# A minibinder against a penicillin-binding C-terminal domain-containing protein

A tryptophan on a β-strand marks the site considered here, on a penicillin-binding C-terminal domain-containing protein from an Elusimicrobiota bacterium. The structures are computed, so read every effect on binding as a prediction rather than a measurement.

Target sequence: MKTRNSRKTTQKQREDSTLTFAPETIMLDFPQDDEQVCGTRYTLRVDAPGAAQAVEVSIDHGPWTACRRASGYWWYDWAGFDSGPHQARAKMRNAEGRVMTTLARHFRVGN

Starting binder: GPRVYILRLSSGRRFRVELAPGADEELFEILLRHFGKSPSNRTFTDEEFEQFRRRAKLWFKPADIKITEV

A model of the two together, with the target as the first chain:
Amino acid sequence: MKTRNSRKTTQKQREDSTLTFAPETIMLDFPQDDEQVCGTRYTLRVDAPGAAQAVEVSIDHGPWTACRRASGYWWYDWAGFDSGPHQARAKMRNAEGRVMTTLARHFRVGN
Amino acid sequence: GPRVYILRLSSGRRFRVELAPGADEELFEILLRHFGKSPSNRTFTDEEFEQFRRRAKLWFKPADIKITEV
Repeated sequence: MKTRNSRKTTQKQREDSTLTFAPETIMLDFPQDDEQVCGTRYTLRVDAPGAAQAVEVSIDHGPWTACRRASGYWWYDWAGFDSGPHQARAKMRNAEGRVMTTLARHFRVGN
Repeated sequence: GPRVYILRLSSGRRFRVELAPGADEELFEILLRHFGKSPSNRTFTDEEFEQFRRRAKLWFKPADIKITEV
């Protein structure tokens, strides 16, 4: 199960700067796909490379809102939501100012 | 900060959470915040606690966190 990087770096080059512009992985770790959220609050977690300059989330096509960095991840405390289906996306700006955005993560708030 | 926390359930049950040396205390505080709690407000319903326990296993390695009823 420790093959997370198996798709990456089919070439192990010492001048890894040739991969400086390799796709930097930004991932919306939580909520998980099809997760059923319970309660009135939820903390989203985004994983982004250390070089990320800013990370934002958009929920239900809403405005992009900044996440806070802590413990090696980026976080957003979400509250005041309705029950039912929701989606979230995350984006970051890399060190060169280019924006990288996740696909939508679908989940739902249950009752 | 302390590496041992007592969580109180509204039912009267209590659980001891121990973070191993080197475990990420800030991550634990973020986990508490996910449930609307804090280091100073660690009272859970039984349902909240069961969800807390499951999420702790997703966020922490088994060696980093131990949760036992006391």

The 70-residue binder begins without a reliable pose on the target. Each variant is built on, and compared with, the baseline, meaning the best design so far. All edits are to the binder.

## L to F at position 27, R to M at position 55

For this binder, L to F at position 27 (helix 1) with R to M at position 55 (helix 2) is predicted to hinder binding. One edit adds an aromatic ring and the other removes a charge. Neither design docks reliably, so contacts cannot explain the loss.

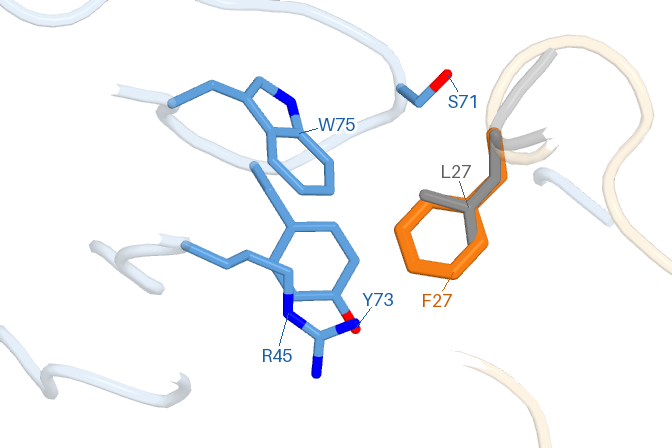
L to F at position 27 near target R45, S71, Y73 and W75, with the old binder laid onto the new pose (old side chain gray, new orange, target residues blue). In every panel, a dashed line is a polar contact in that particular model; the text goes by what most predictions agree on, which may be fewer bonds.

## R to M at position 55

Honestly, R to M at position 55 alone looks like a step backward in the prediction. Methionine keeps a long, flexible side chain without the positive charge, but there is still no dependable pose to interpret.

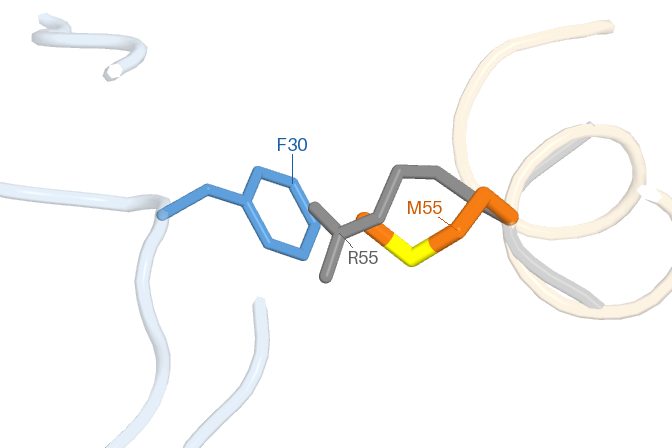
R to M at position 55 near target F30, with the old binder laid onto the new pose.

## Q to E at position 51, W to L at position 59

The computed outcome of Q to E at position 51 with W to L at position 59 is a loss of target engagement. Helix 2 gains an acid and gives up an aromatic ring. The binder remains unplaced, and the two effects cannot be separated.

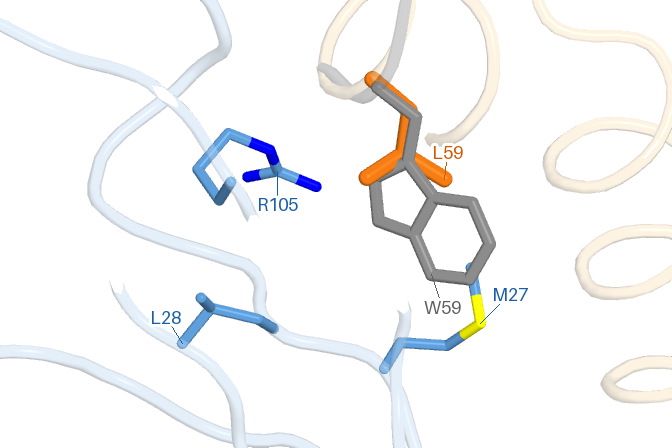
W to L at position 59 near target M27, L28 and R105, with the old binder laid onto the new pose.

## E to Q at position 26

With E to Q at position 26, predicted recognition of the target improves over the baseline. The binder now takes a defined pose, with Q26 in helix 1 resting against target A70 and hydrogen-bonding to target S71. A neutral amide, which can both donate and accept hydrogen bonds, probably suits this spot better than a carboxylate. This variant becomes the baseline.

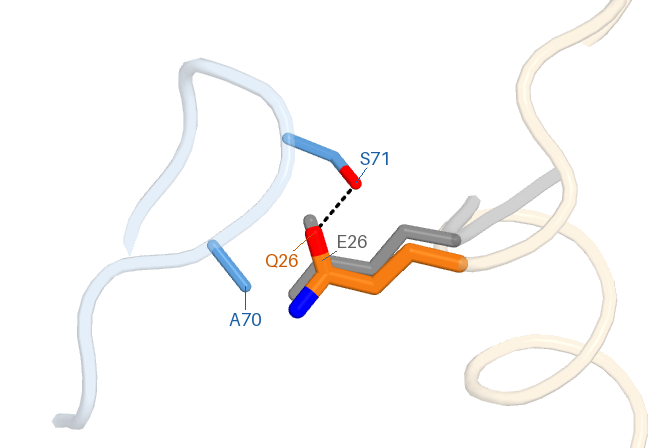
E to Q at position 26, with target A70 and S71.

## R to A at position 33, R to L at position 42

With R to A at position 33 and R to L at position 42, the modeled complex seems about as tightly bound. Binder R33, in helix 1, forms a salt bridge with target D77 but also sits near the like charge of target R68. Alanine gives up both and only grazes target R41 and T43, so attraction and repulsion may cancel. Binder loop position 42 makes no lasting contact either way, and the baseline stays.

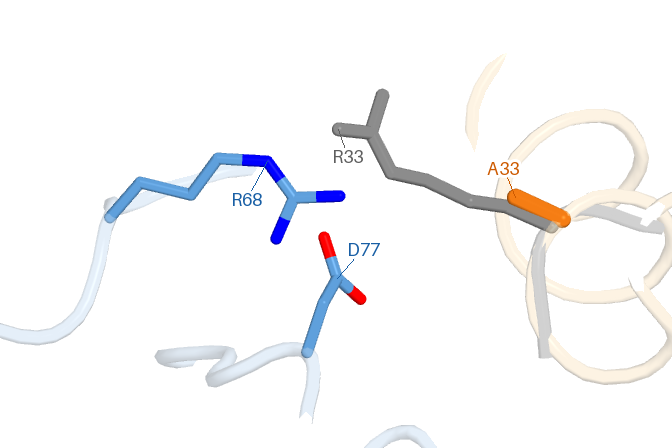
R to A at position 33, with target R68 and D77.

## W to E at position 59

For this binder, W to E at position 59 is expected to hinder binding severely. Binder W59 lies against target F30 and W75, and with glutamate the pose becomes uncertain. A charged side chain is probably a poor substitute for a broad ring against these aromatics.

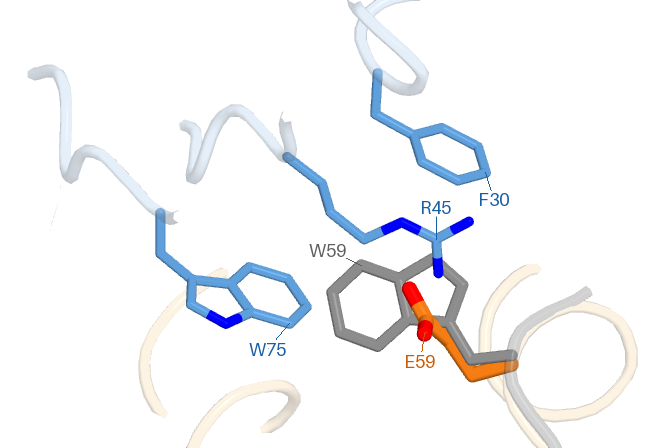
W to E at position 59 near target F30, R45 and W75, with the variant laid onto the earlier pose.

## H to W at position 34

The variant with H to W at position 34 looks like a large step backward in the model. Binder H34, in helix 1, nestles against target Y42 and T43 and hydrogen-bonds to the T43 backbone. Tryptophan leaves no reliable pose, perhaps because it cannot reproduce that fit and bond geometry.

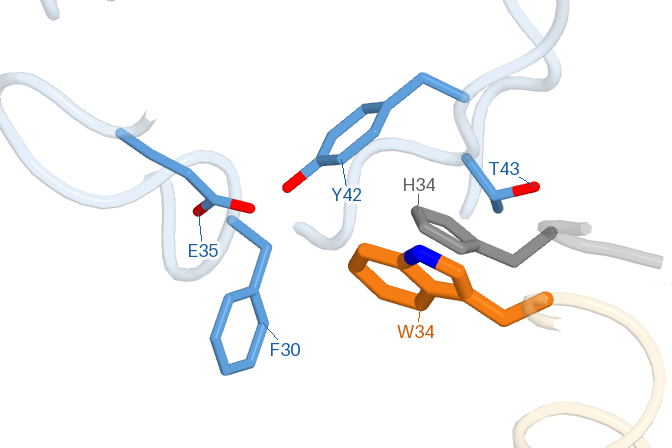
H to W at position 34, with target F30, E35, Y42 and T43.

## R to L at position 33, E to I at position 47

The predicted outcome of R to L at position 33 with E to I at position 47 is a heavy loss. Binder R33's salt bridge to target D77 goes, E47 in helix 2 has no stable contact to lose, and the docking becomes unreliable. The alanine variant tolerates losing that bridge, so leucine's bulk or the isoleucine may be responsible.

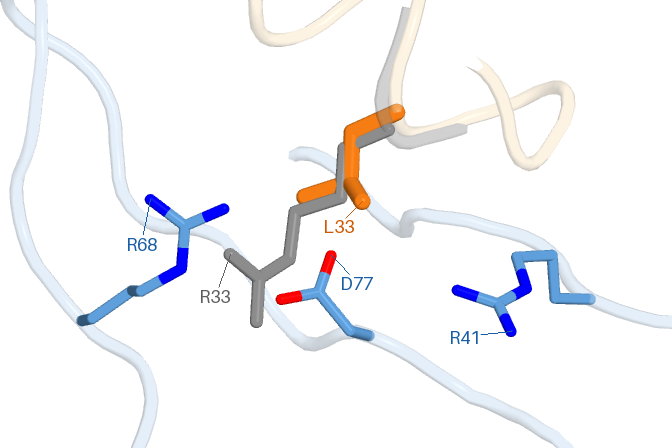
R to L at position 33, with target R41, R68 and D77.

## Q to E at position 26, H to Q at position 34

With Q to E at position 26 and H to Q at position 34, computed recognition is poorer than in the baseline. The pair replaces the binder's hydrogen-bond partners for target S71 and the T43 backbone, and no clear pose remains. Restoring E26 could account for this alone, so the effect of Q34 is unresolved.

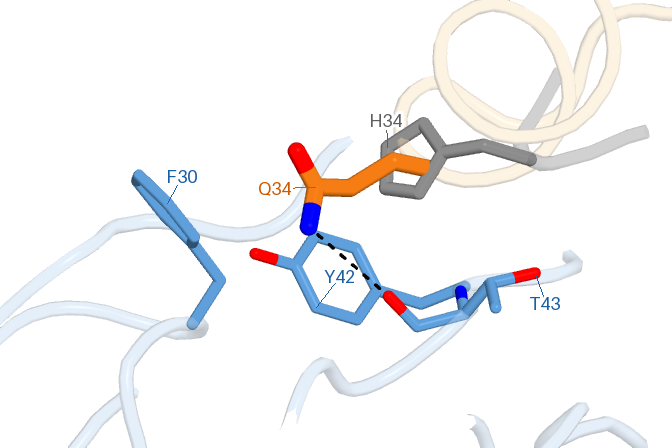
H to Q at position 34, with target F30, Y42 and T43.

## D to E at position 24

With D to E at position 24, the modeled complex seems far more loosely bound. Binder D24, in a loop, hydrogen-bonds to target S71. Glutamate keeps the charge and adds only a methylene, yet the pose is no longer dependable, which suggests that reach matters here.

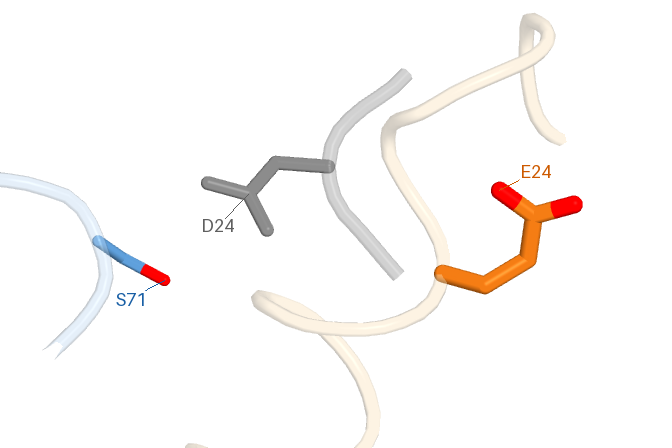
D to E at position 24 near target S71, with the variant laid onto the earlier pose.

## Q to H at position 26

For this binder, Q to H at position 26 is predicted to hinder binding. Glutamine's contacts with target A70 and S71 give way to an uncertain pose. Histidine can also hydrogen-bond, but its rigid ring may not place a polar atom where the flexible amide does.

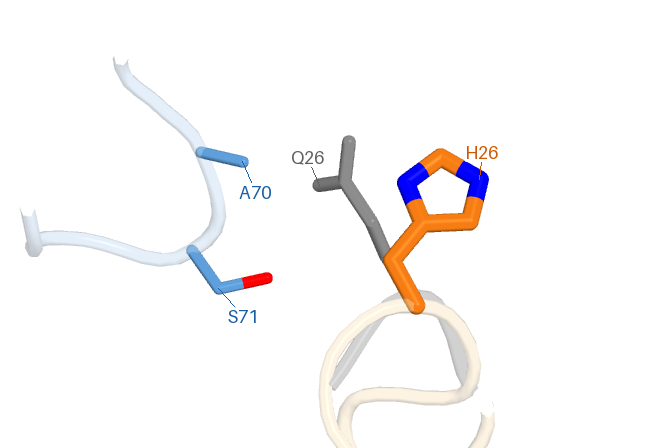
Q to H at position 26, with target A70 and S71.

## R to Q at position 54, W to Y at position 59

The variant with R to Q at position 54 and W to Y at position 59 looks like an improvement in the prediction. Binder Y59 lies against target F30 and W75, as tryptophan does, while position 54 in helix 2 has no consistent contact before or after. Tyrosine appears to supply enough aromatic surface, but the contacts do not show which edit brings the gain. Both enter the baseline.

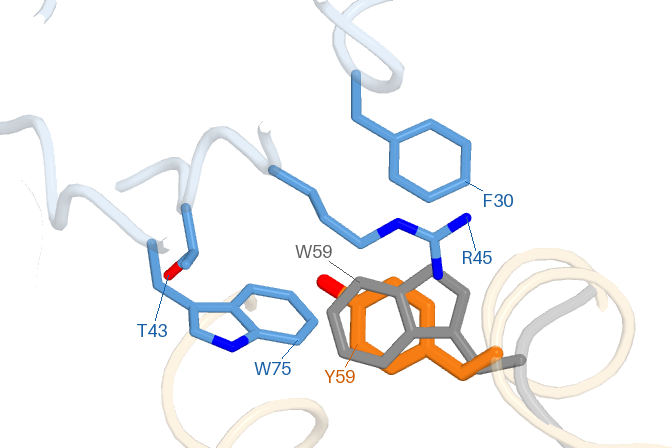
W to Y at position 59, with target F30, T43, R45 and W75.

## I to A at position 30, E to A at position 47

The computed outcome of I to A at position 30 with E to A at position 47 is a large loss. Binder I30, in helix 1, presses against target W75, whereas E47 only brushes target C38. The variant has no reliable pose. Lost hydrophobic cover on W75 is the likelier cause, though this pair does not isolate it.

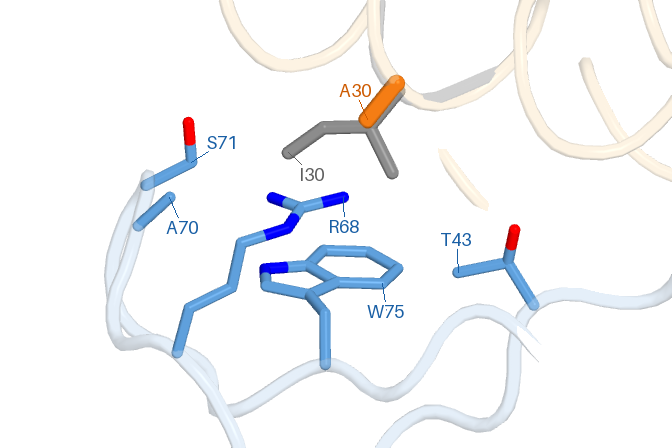
I to A at position 30 near target T43, R68, A70, S71 and W75, with the variant laid onto the earlier pose.

## R to M at position 55

With R to M at position 55 on the current baseline, predicted recognition is much poorer. Here binder R55 forms a salt bridge with target E35, hydrogen-bonds to target Y42 and leans on target F30. Methionine could offer nonpolar contact but cannot replace the polar interactions, which may be why the pose dissolves.

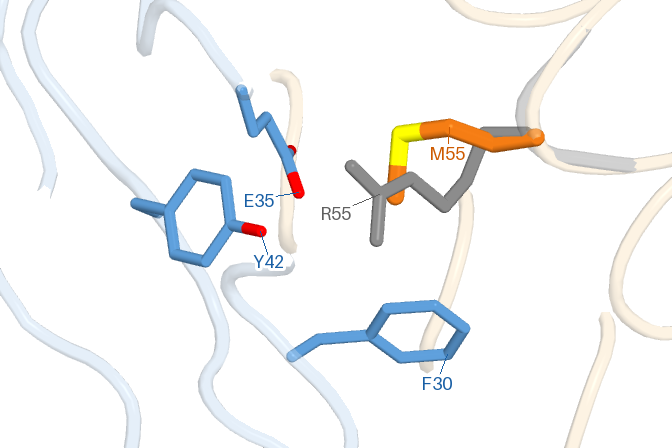
R to M at position 55 near target F30, E35 and Y42, with the variant laid onto the earlier pose.

## Y to T at position 59

With Y to T at position 59, the modeled complex seems much more loosely bound. Binder Y59's packing against target F30 and W75 gives way to uncertain docking. Threonine keeps a hydroxyl but has no ring, pointing again to a need for aromatic surface.

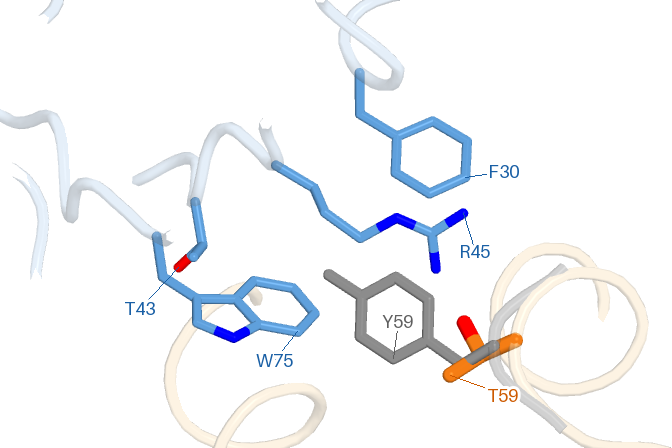
Y to T at position 59 near target F30, T43, R45 and W75, with the variant laid onto the earlier pose.

## R to A at position 33

For this binder, R to A at position 33 alone is predicted to help binding. As before, alanine drops the salt bridge to target D77 and the proximity to target R68, and lightly touches target R41 and T43. Relieving repulsion with a small side chain may outweigh the lost bridge. The earlier neutral result involves a second edit and a different baseline, either of which could explain the difference. A33 joins the baseline.

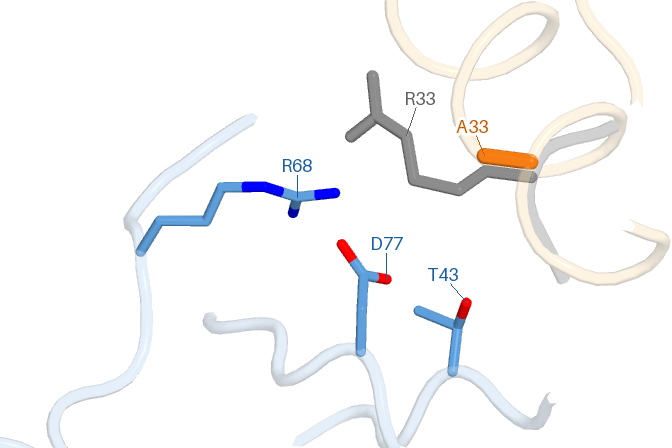
R to A at position 33, with target T43, R68 and D77.

## E to A at position 47, Q to D at position 51

The variant with E to A at position 47 and Q to D at position 51 looks like an improvement in the model. Binder position 47 has no persistent contact in either design, and D51 only skims target C38, against which Q51 packs. These contacts do not explain the gain. Both edits are kept, and the tolerance of A47 strengthens the suspicion that shortening binder I30 causes the earlier loss.

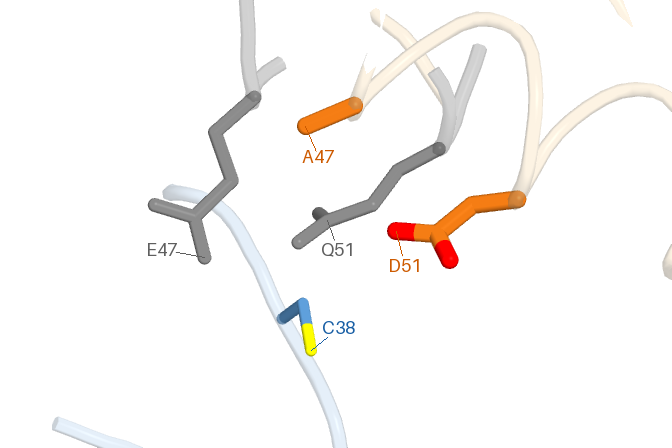
Q to D at position 51 and E to A at position 47, with target C38.

## The best design

This last variant is the best overall, with a confidently modeled interface and far better predicted binding than the start. It carries Q26, A33, A47, D51, Q54 and Y59.

Final binder: GPRVYILRLSSGRRFRVELAPGADEQLFEILLAHFGKSPSNRTFTDAEFEDFRQRAKLYFKPADIKITEV

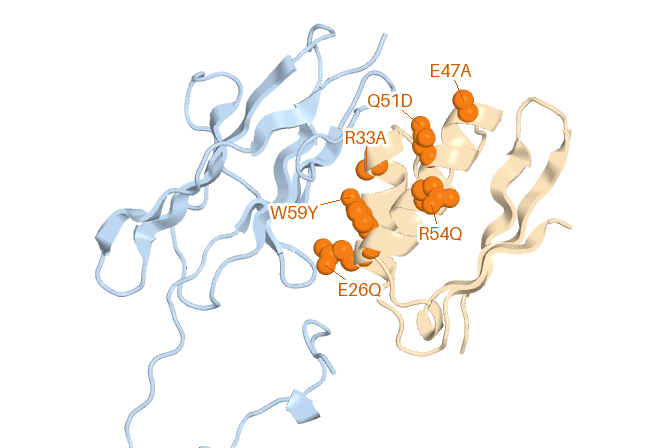
The whole final complex, with the target pale blue, the binder pale orange and side chains that differ from the start as orange spheres.

## What this target wants

The predictions favor hydrophobic cover on target F30 and W75. Binder L27 and I30 meet W75, L58 meets F30, and an aromatic residue at position 59, tyrosine or tryptophan, spans both.

Around this patch, they favor closely fitted polar groups. Target S71 takes hydrogen bonds from the binder's short D24, neutral Q26 and L27 backbone. Binder H34 bonds to the target T43 backbone, and binder R55 pairs with target E35 and Y42. At binder position 33, near target R68, alanine is preferred to arginine despite the lost salt bridge.

The models argue against lengthening the acid at binder position 24, placing glutamate or histidine at 26, enlarging H34 to tryptophan, replacing R55 with methionine, removing the ring at 59 and, less certainly, shrinking I30.